Nanobody swaps against a Sphingomonas DUF4892 domain-containing protein

The most distinctive residue of this site is an arginine on a target helix, offering a charged tip, a long greasy stem and a backbone available for hydrogen bonding. Nearby lie several strands and loops. The target is a DUF4892 domain-containing protein from Sphingomonas, possibly just one domain of it, and the binder is a 120-residue nanobody.

Target sequence: MVLTLAAAALLNAAAAQSLISTDQLPNLFIAACFDGSVRMSGGDATPIPFSELPAALRRRLGSPSAAKVWKLRGGDPSYLYLLDYAGRSNPKICGVAAENMALRSASAVVETRLYGRPASAELAKSTEWLNVAQGYKALATRAGGYTILQVNWLAPKLAEVPQTQ

Starting nanobody: QVQLQESGGGLVQAGGSLRLSCAASGSSYKIFAYGWYRQAPGKQRELVAAIIRGRPPVYANSVKGRFTISRDNAANTVYLQMNSLKPEDTAVYYCNVLQDVNEFIVFAYWGQGTQVTVSS

This is the structural model for those sequences.
Amino acid sequence: MVLTLAAAALLNAAAAQSLISTDQLPNLFIAACFDGSVRMSGGDATPIPFSELPAALRRRLGSPSAAKVWKLRGGDPSYLYLLDYAGRSNPKICGVAAENMALRSASAVVETRLYGRPASAELAKSTEWLNVAQGYKALATRAGGYTILQVNWLAPKLAEVPQTQ
Amino acid sequence: QVQLQESGGGLVQAGGSLRLSCAASGSSYKIFAYGWYRQAPGKQRELVAAIIRGRPPVYANSVKGRFTISRDNAANTVYLQMNSLKPEDTAVYYCNVLQDVNEFIVFAYWGQGTQVTVSS
Repeated sequence: MVLTLAAAALLNAAAAQSLISTDQLPNLFIAACFDGSVRMSGGDATPIPFSELPAALRRRLGSPSAAKVWKLRGGDPSYLYLLDYAGRSNPKICGVAAENMALRSASAVVETRLYGRPASAELAKSTEWLNVAQGYKALATRAGGYTILQVNWLAPKLAEVPQTQ
Repeated sequence: QVQLQESGGGLVQAGGSLRLSCAASGSSYKIFAYGWYRQAPGKQRELVAAIIRGRPPVYANSVKGRFTISRDNAANTVYLQMNSLKPEDTAVYYCNVLQDVNEFIVFAYWGQGTQVTVSS
């Protein structure tokens, strides 16, 4: 069973005084979307509705059935989002997007932390990491003025798998 | 959208062979990966083998040399040839396909599973 977006509920909007620098956003992506061990202080992020994500991001993310989105505190516009989609094929999407996160350095952090290979050799536009054994597809790309680190969790719903065999 | 029909499971003696099939159907889909996973009682689902567009097939270490994944593009069907079966191969085997809706959203479709039982 792969790590799910529900495990990212360890992210809290608890009160704090720290700021998240742009160069730490790739580490935040791994901690929030893979490890499920990050606790956000309340000063680090403000919950916002999905409709307040920039339009460039919303166009690519379609119409999730449930969304948790935070605007992150820092010098540059940046966001964390956790999205669910309706249906039996439900991806769970977890991502971090920022205006001034450098794509190449962010991709290097992600690749190092994931210990996987990109699904594509094209680092100039995007880097993709497909791990069919752990059930995810991750990407690093630029779109609409944002650098985006994102993972789709592809594990099946447990309720759809027979328990007695 | 995508519907998967698995077949080919059953009871077999250790050292025997089985061939699993998974036919994918549905309008307007583009699939970039096919896979077989298995889940034994009390264990987590694990990858057995996968075909990913533009890459060599991937196998779990426990099945390398014994299992072969293949695809019939004309029939939209993926197969798992399982040779030299062992009791530890006993599990429910699931077909999986990955559909790339766009670069940001990937849907995974799963079959209902087919039981493979290997007796000693």

Every structure and binding effect here comes from computer prediction, not experiment. Numbering runs sequentially along each chain, with no antibody scheme. Swaps are always in the binder, and each mutant is built on the running best and compared with it.

1. The I105T mutant is predicted to bind the target much worse, so the starting design stays. I105, in CDR3, rests against the target's L61 and Y85, whereas the mutant cannot be placed reliably. Threonine keeps the branched shape but is smaller and more polar, probably a poor match for this greasy patch.

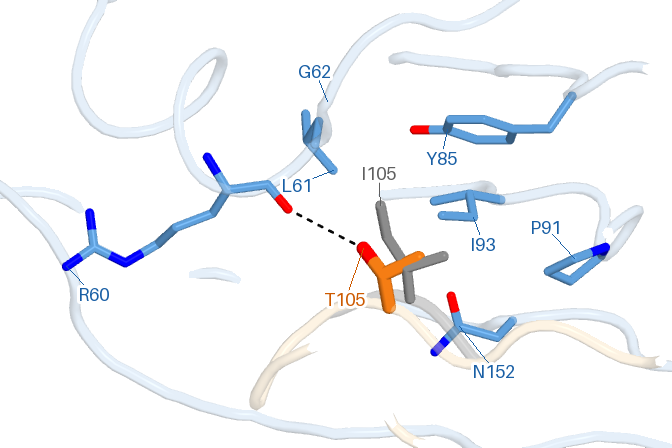
I105T near target L61, Y85, P91 and I93, with the old side chain gray, the new one orange and target residues blue. Dashes in these pictures mark polar contacts in a single prediction; the text goes by what most predictions agree on, which may be fewer bonds.

2. The E103T mutant's affinity is estimated to be lower than that of the running best, and it is dropped. In CDR3, E103 only grazes target L139 and T141, and threonine grazes just L139. Binder R45 and W110 lose target P156, though W110 gains L158. The slight local contacts don't explain the decline.

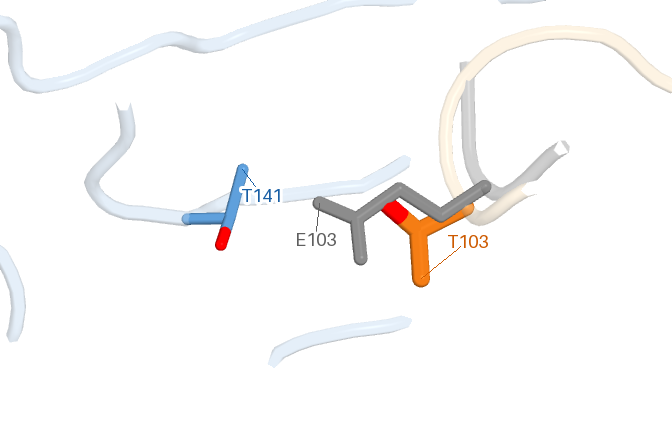
E103T beside target T141.

3. With N102F, the binder likely ranks far below the running best, which stands. This CDR3 asparagine hydrogen-bonds to the backbone of target R60. Phenylalanine lies against target G62 but has no polar group to make that bond, and fresh contacts from binder E103 and F104 to the helix apparently don't compensate.

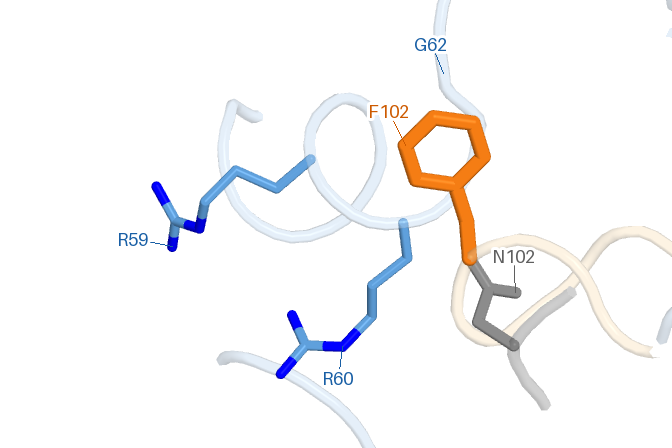
N102F with target R59, R60 and G62.

4. The F107W mutant is predicted to bind better and becomes the running best. F107, in CDR3, sits against target loop residues S89 and P91, while the larger tryptophan merely brushes S89. Binder Y37 gains target L158, and binder Y109 loses S89. These contacts give no clear reason for the improvement.

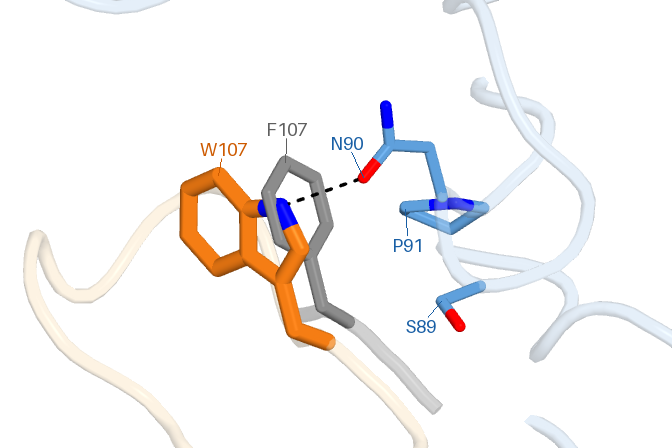
F107W with target S89, N90 and P91.

5. For F32I/I52M/F104H, estimated affinity falls far below that of the running best, and the swaps are discarded. F32 in CDR1 touches target L130, I52 in CDR2 touches E122, L130 and V132, and F104 in CDR3 meets R60, T141 and I148. No dependable complex emerges. Reshaping two hydrophobic contacts while making another more polar may be too much, but the blame can't be divided.

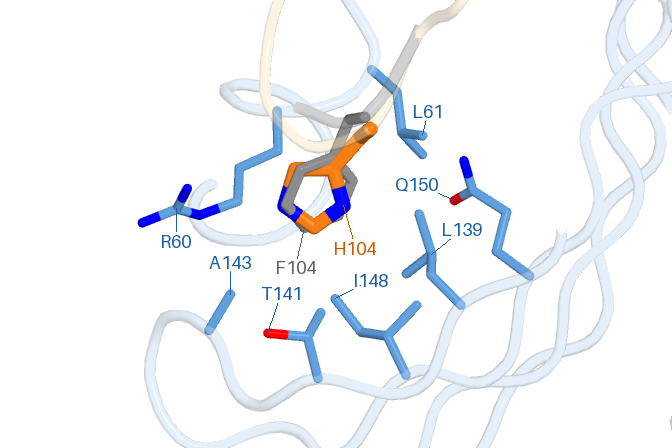
F104H among target R60, L61, T141, I148 and Q150.

6. With F104L, the binder likely ranks above the running best, so the swap is carried forward. Leucine keeps target R60 and I148, trades T141 for L61, and adds a backbone hydrogen bond to N152 alongside the one to Q150. Binder E103 also forms a salt bridge with R60. The smaller hydrophobe plausibly lets CDR3 settle more snugly between helix and strands.

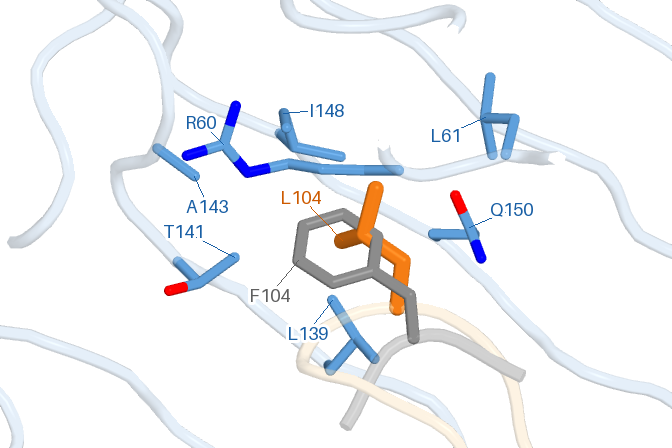
F104L among target R60, L61, T141, I148 and Q150.

7. The V106T mutant is predicted to bind worse and is set aside. V106, in CDR3, nestles against target K137, N152 and L154. Threonine keeps those neighbors and hydrogen-bonds to K137, but the backbone bond to N152 disappears, and binder I105 and W107 lose target P91 and N90, respectively. The new polar contact seems a poor trade for valine's nonpolar fit.

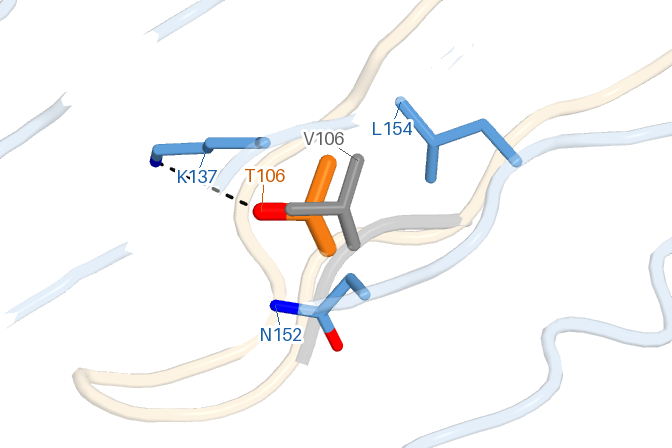
V106T with target K137, N152 and L154.

8. The affinity of I52A/L98V/N102W is estimated to be far lower than that of the running best, so none of these swaps is kept. The original side chains cover target L130 and V132 (I52), touch L154 (L98, in CDR3) and bond to the R60 backbone (N102). The mutant has no trustworthy placement. Shrinking the hydrophobes or losing the asparagine could each be responsible.

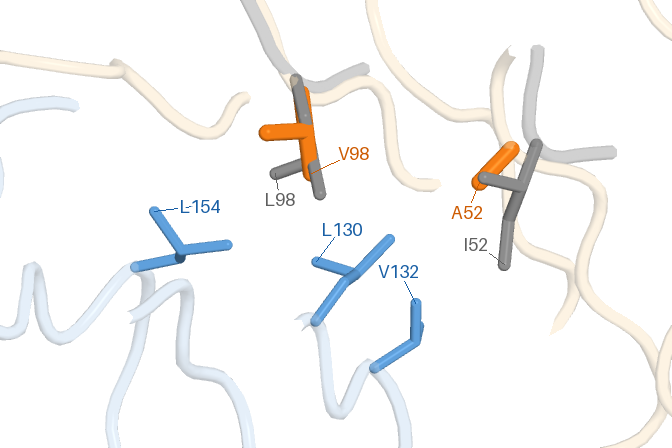
I52A and L98V with target L130, V132 and L154.

9. With F32A/L98K/A108L, the binder likely ranks far below the running best, which is unchanged. F32 leans on target L130 and K137, while L98 and A108, both in CDR3, flank L154. The model finds no convincing way to dock the mutant. Removing a ring, putting a positive charge near K137 and crowding L154 are all possible causes.

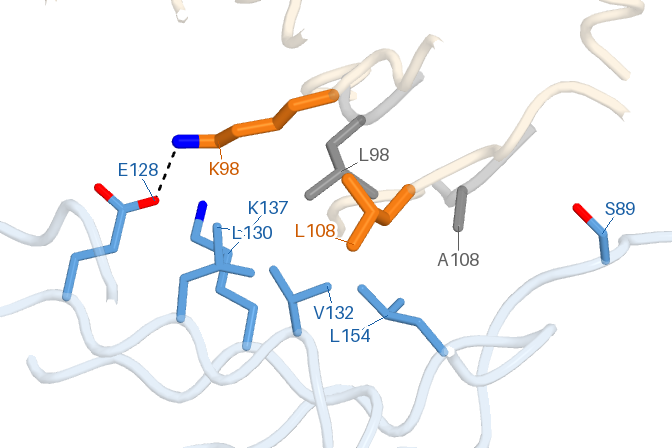
A108L and L98K near target S89, K137 and L154.

10. The V58E/W107T/A108V mutant is predicted to bind better, and all three swaps join the running best. In CDR2, V58 has no steady contact and E58 just skims target V132. T107 touches S89 and N90, without tryptophan's hydrogen bond to N90. V108 shifts from L154 to A155 and extends its backbone bonding with S89, while framework W110 gains a hydrogen bond to the A155 backbone. The end of CDR3 may seat better, though no single swap can take the credit.

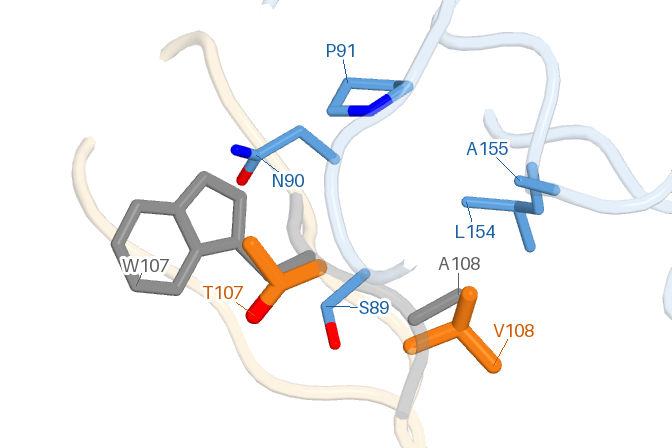
A108V and W107T with target S89, N90, L154 and A155.

11. The D100N mutant's estimated affinity is close to that of the running best, which keeps its aspartate. This CDR3 residue's salt bridge with target K137 becomes a hydrogen bond. A polar partner appears to suffice here, with or without the charge.

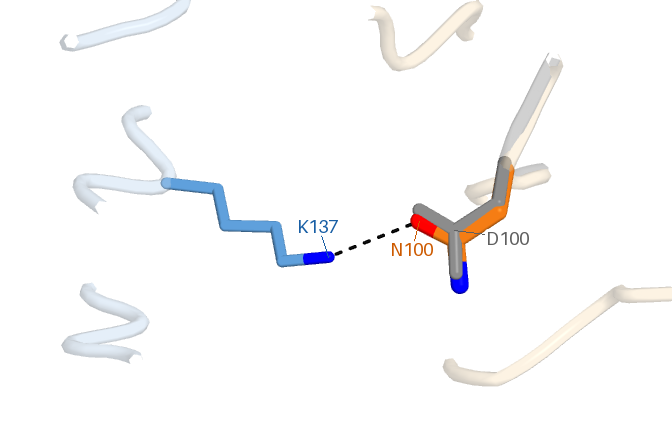
D100N beside target K137.

12. With E103L/L104F/Y109L, the binder likely ranks far below the running best, and these CDR3 swaps are rejected. L103 covers target L139 and T141 but cannot form the R60 salt bridge. F104 spreads over the strands and leaves L61, and L109 keeps only a glancing touch on S89. The lost charge pair and the returning ring are both suspects, with neither isolated here.

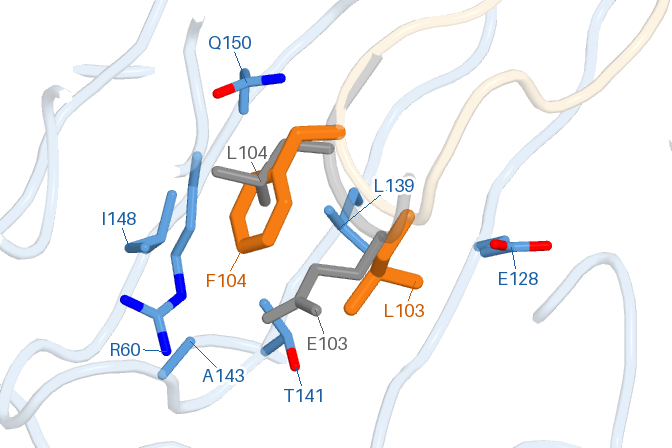
L104F and E103L near target R60, L139, T141 and I148.

13. The L104M mutant is predicted to bind worse, so leucine stays. Methionine retains leucine's contacts and adds target T141, but farther off, binder W110 loses A155 and P156, and binder Y37 loses L158. The longer, more flexible side chain may nudge the whole binder out of position.

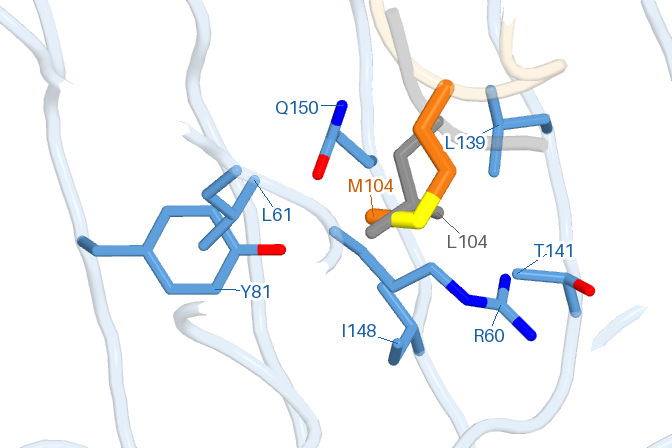
L104M among target R60, L61, T141 and I148.

14. The L104N mutant's affinity is estimated to be far lower than that of the running best, and it goes no further. Asparagine hydrogen-bonds to target R60 and Q150 but abandons L61 and I148, while binder N102 and E103 lose their own bonds to R60. Although close to leucine in size, an amide probably can't satisfy this hydrophobic pocket.

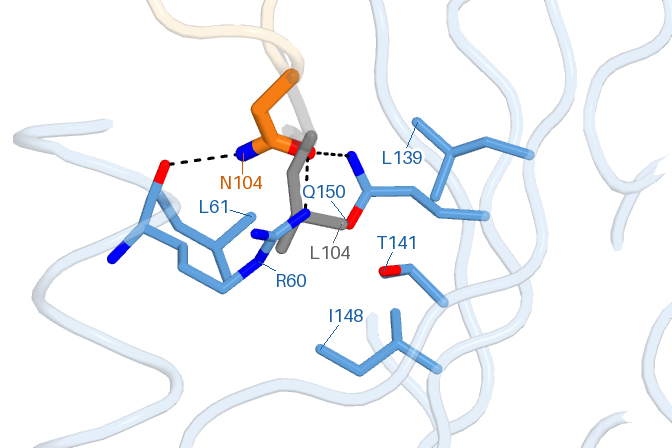
L104N among target R60, L61, I148 and Q150.

15. With I52E, the binder likely ranks far below the running best, so isoleucine remains. Glutamate still touches target L130 but lets go of V132, which binder A50 picks up, and binder W110 loses its bond to A155. Holding a charge against these hydrophobic residues is presumably costly.

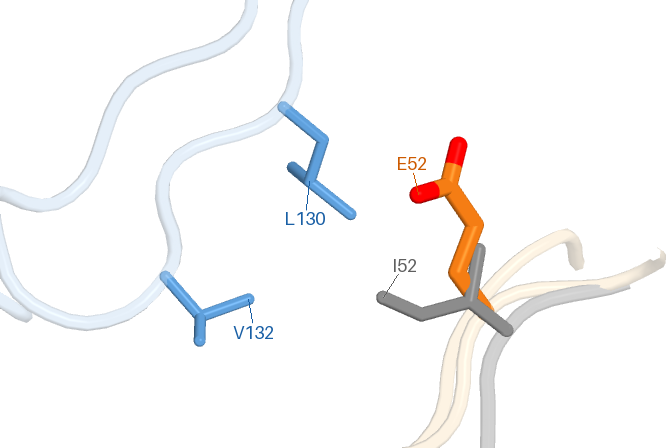
I52E with target L130 and V132.

16. The L104T mutant is predicted to bind much worse and is not kept. Threonine preserves the backbone bonds to target Q150 and N152 and adds a bond to the R60 backbone, yet no longer reaches L61 or I148. As with asparagine, extra hydrogen bonding seems unable to replace hydrophobic filling.

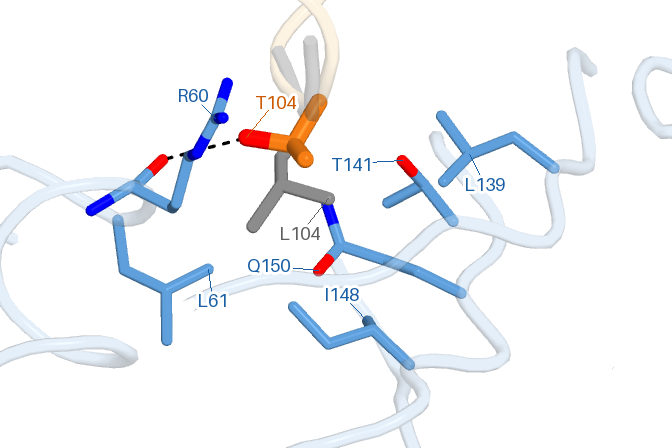
L104T among target R60, L61, I148 and Q150.

17. For V106Y, affinity is estimated to be far lower than that of the running best, and valine stays. Tyrosine holds target K137 and N152 but loses L154. Binder I105, Y37 and W110 also lose contacts with I93, L158 and A155, respectively, suggesting that the ring is too bulky and displaces the surrounding interface.

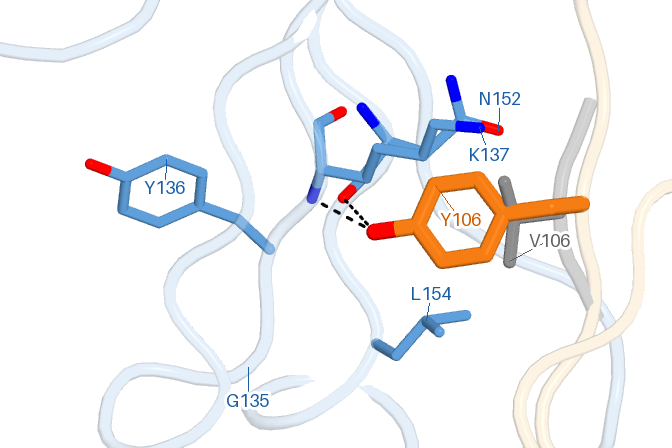
V106Y with target K137, N152 and L154.

18. With L98F/T107I/V108H, the binder likely ranks far below the running best, which stays as it is. F98 adds target V132 to its L154 contact, I107 keeps S89 and N90, and H108 moves from A155 to L154, bonding to its backbone. Meanwhile binder I105 loses I93 and binder W110 loses its A155 bond. The combined bulk may unseat CDR3, but the individual effects are unknown.

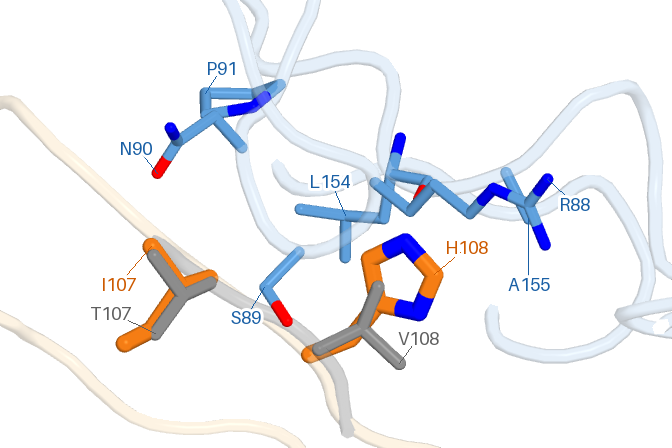
V108H and T107I with target S89, N90, L154 and A155.

The best design overall is mutant 10, which differs from the start by V58E/F104L/F107T/A108V. It is predicted to bind far better than the starting nanobody, with a confidently modelled interface.

Final sequence: QVQLQESGGGLVQAGGSLRLSCAASGSSYKIFAYGWYRQAPGKQRELVAAIIRGRPPEYANSVKGRFTISRDNAANTVYLQMNSLKPEDTAVYYCNVLQDVNELIVTVYWGQGTQVTVSS

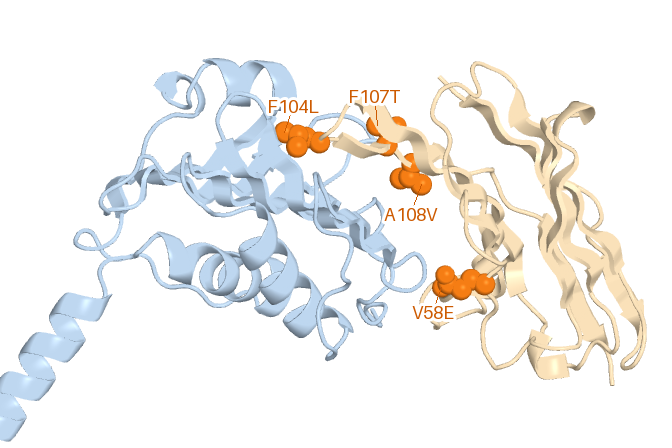
The final complex, with the target pale blue, the binder pale orange and side chains that differ from the start as orange spheres.

So what does this target want? The predictions favor a CDR3 whose backbone bonds to target Q150, N152 and S89, with well-fitted hydrophobic side chains at its center. Leucine is the best residue tried at binder 104, against target R60, L61 and I148. Isoleucine suits 105, against L61, P91 and I93, and compact valine suits 106, beside L154. Outside CDR3, binder 52 favors a hydrophobe over target L130 and V132, while framework Y37, L47 and W110 extend the contact surface.

Around that core, the predictions favor polar partners: binder N102 and E103 for target R60, and either aspartate or asparagine at 100 for K137. E58, T107 and V108 are supported only as a set. They argue against polar side chains at 104, 105 and 106, a negative charge at 52, and aromatic rings at 102 or 106. A new hydrogen bond is not expected to pay off here if it costs the hydrophobic fit.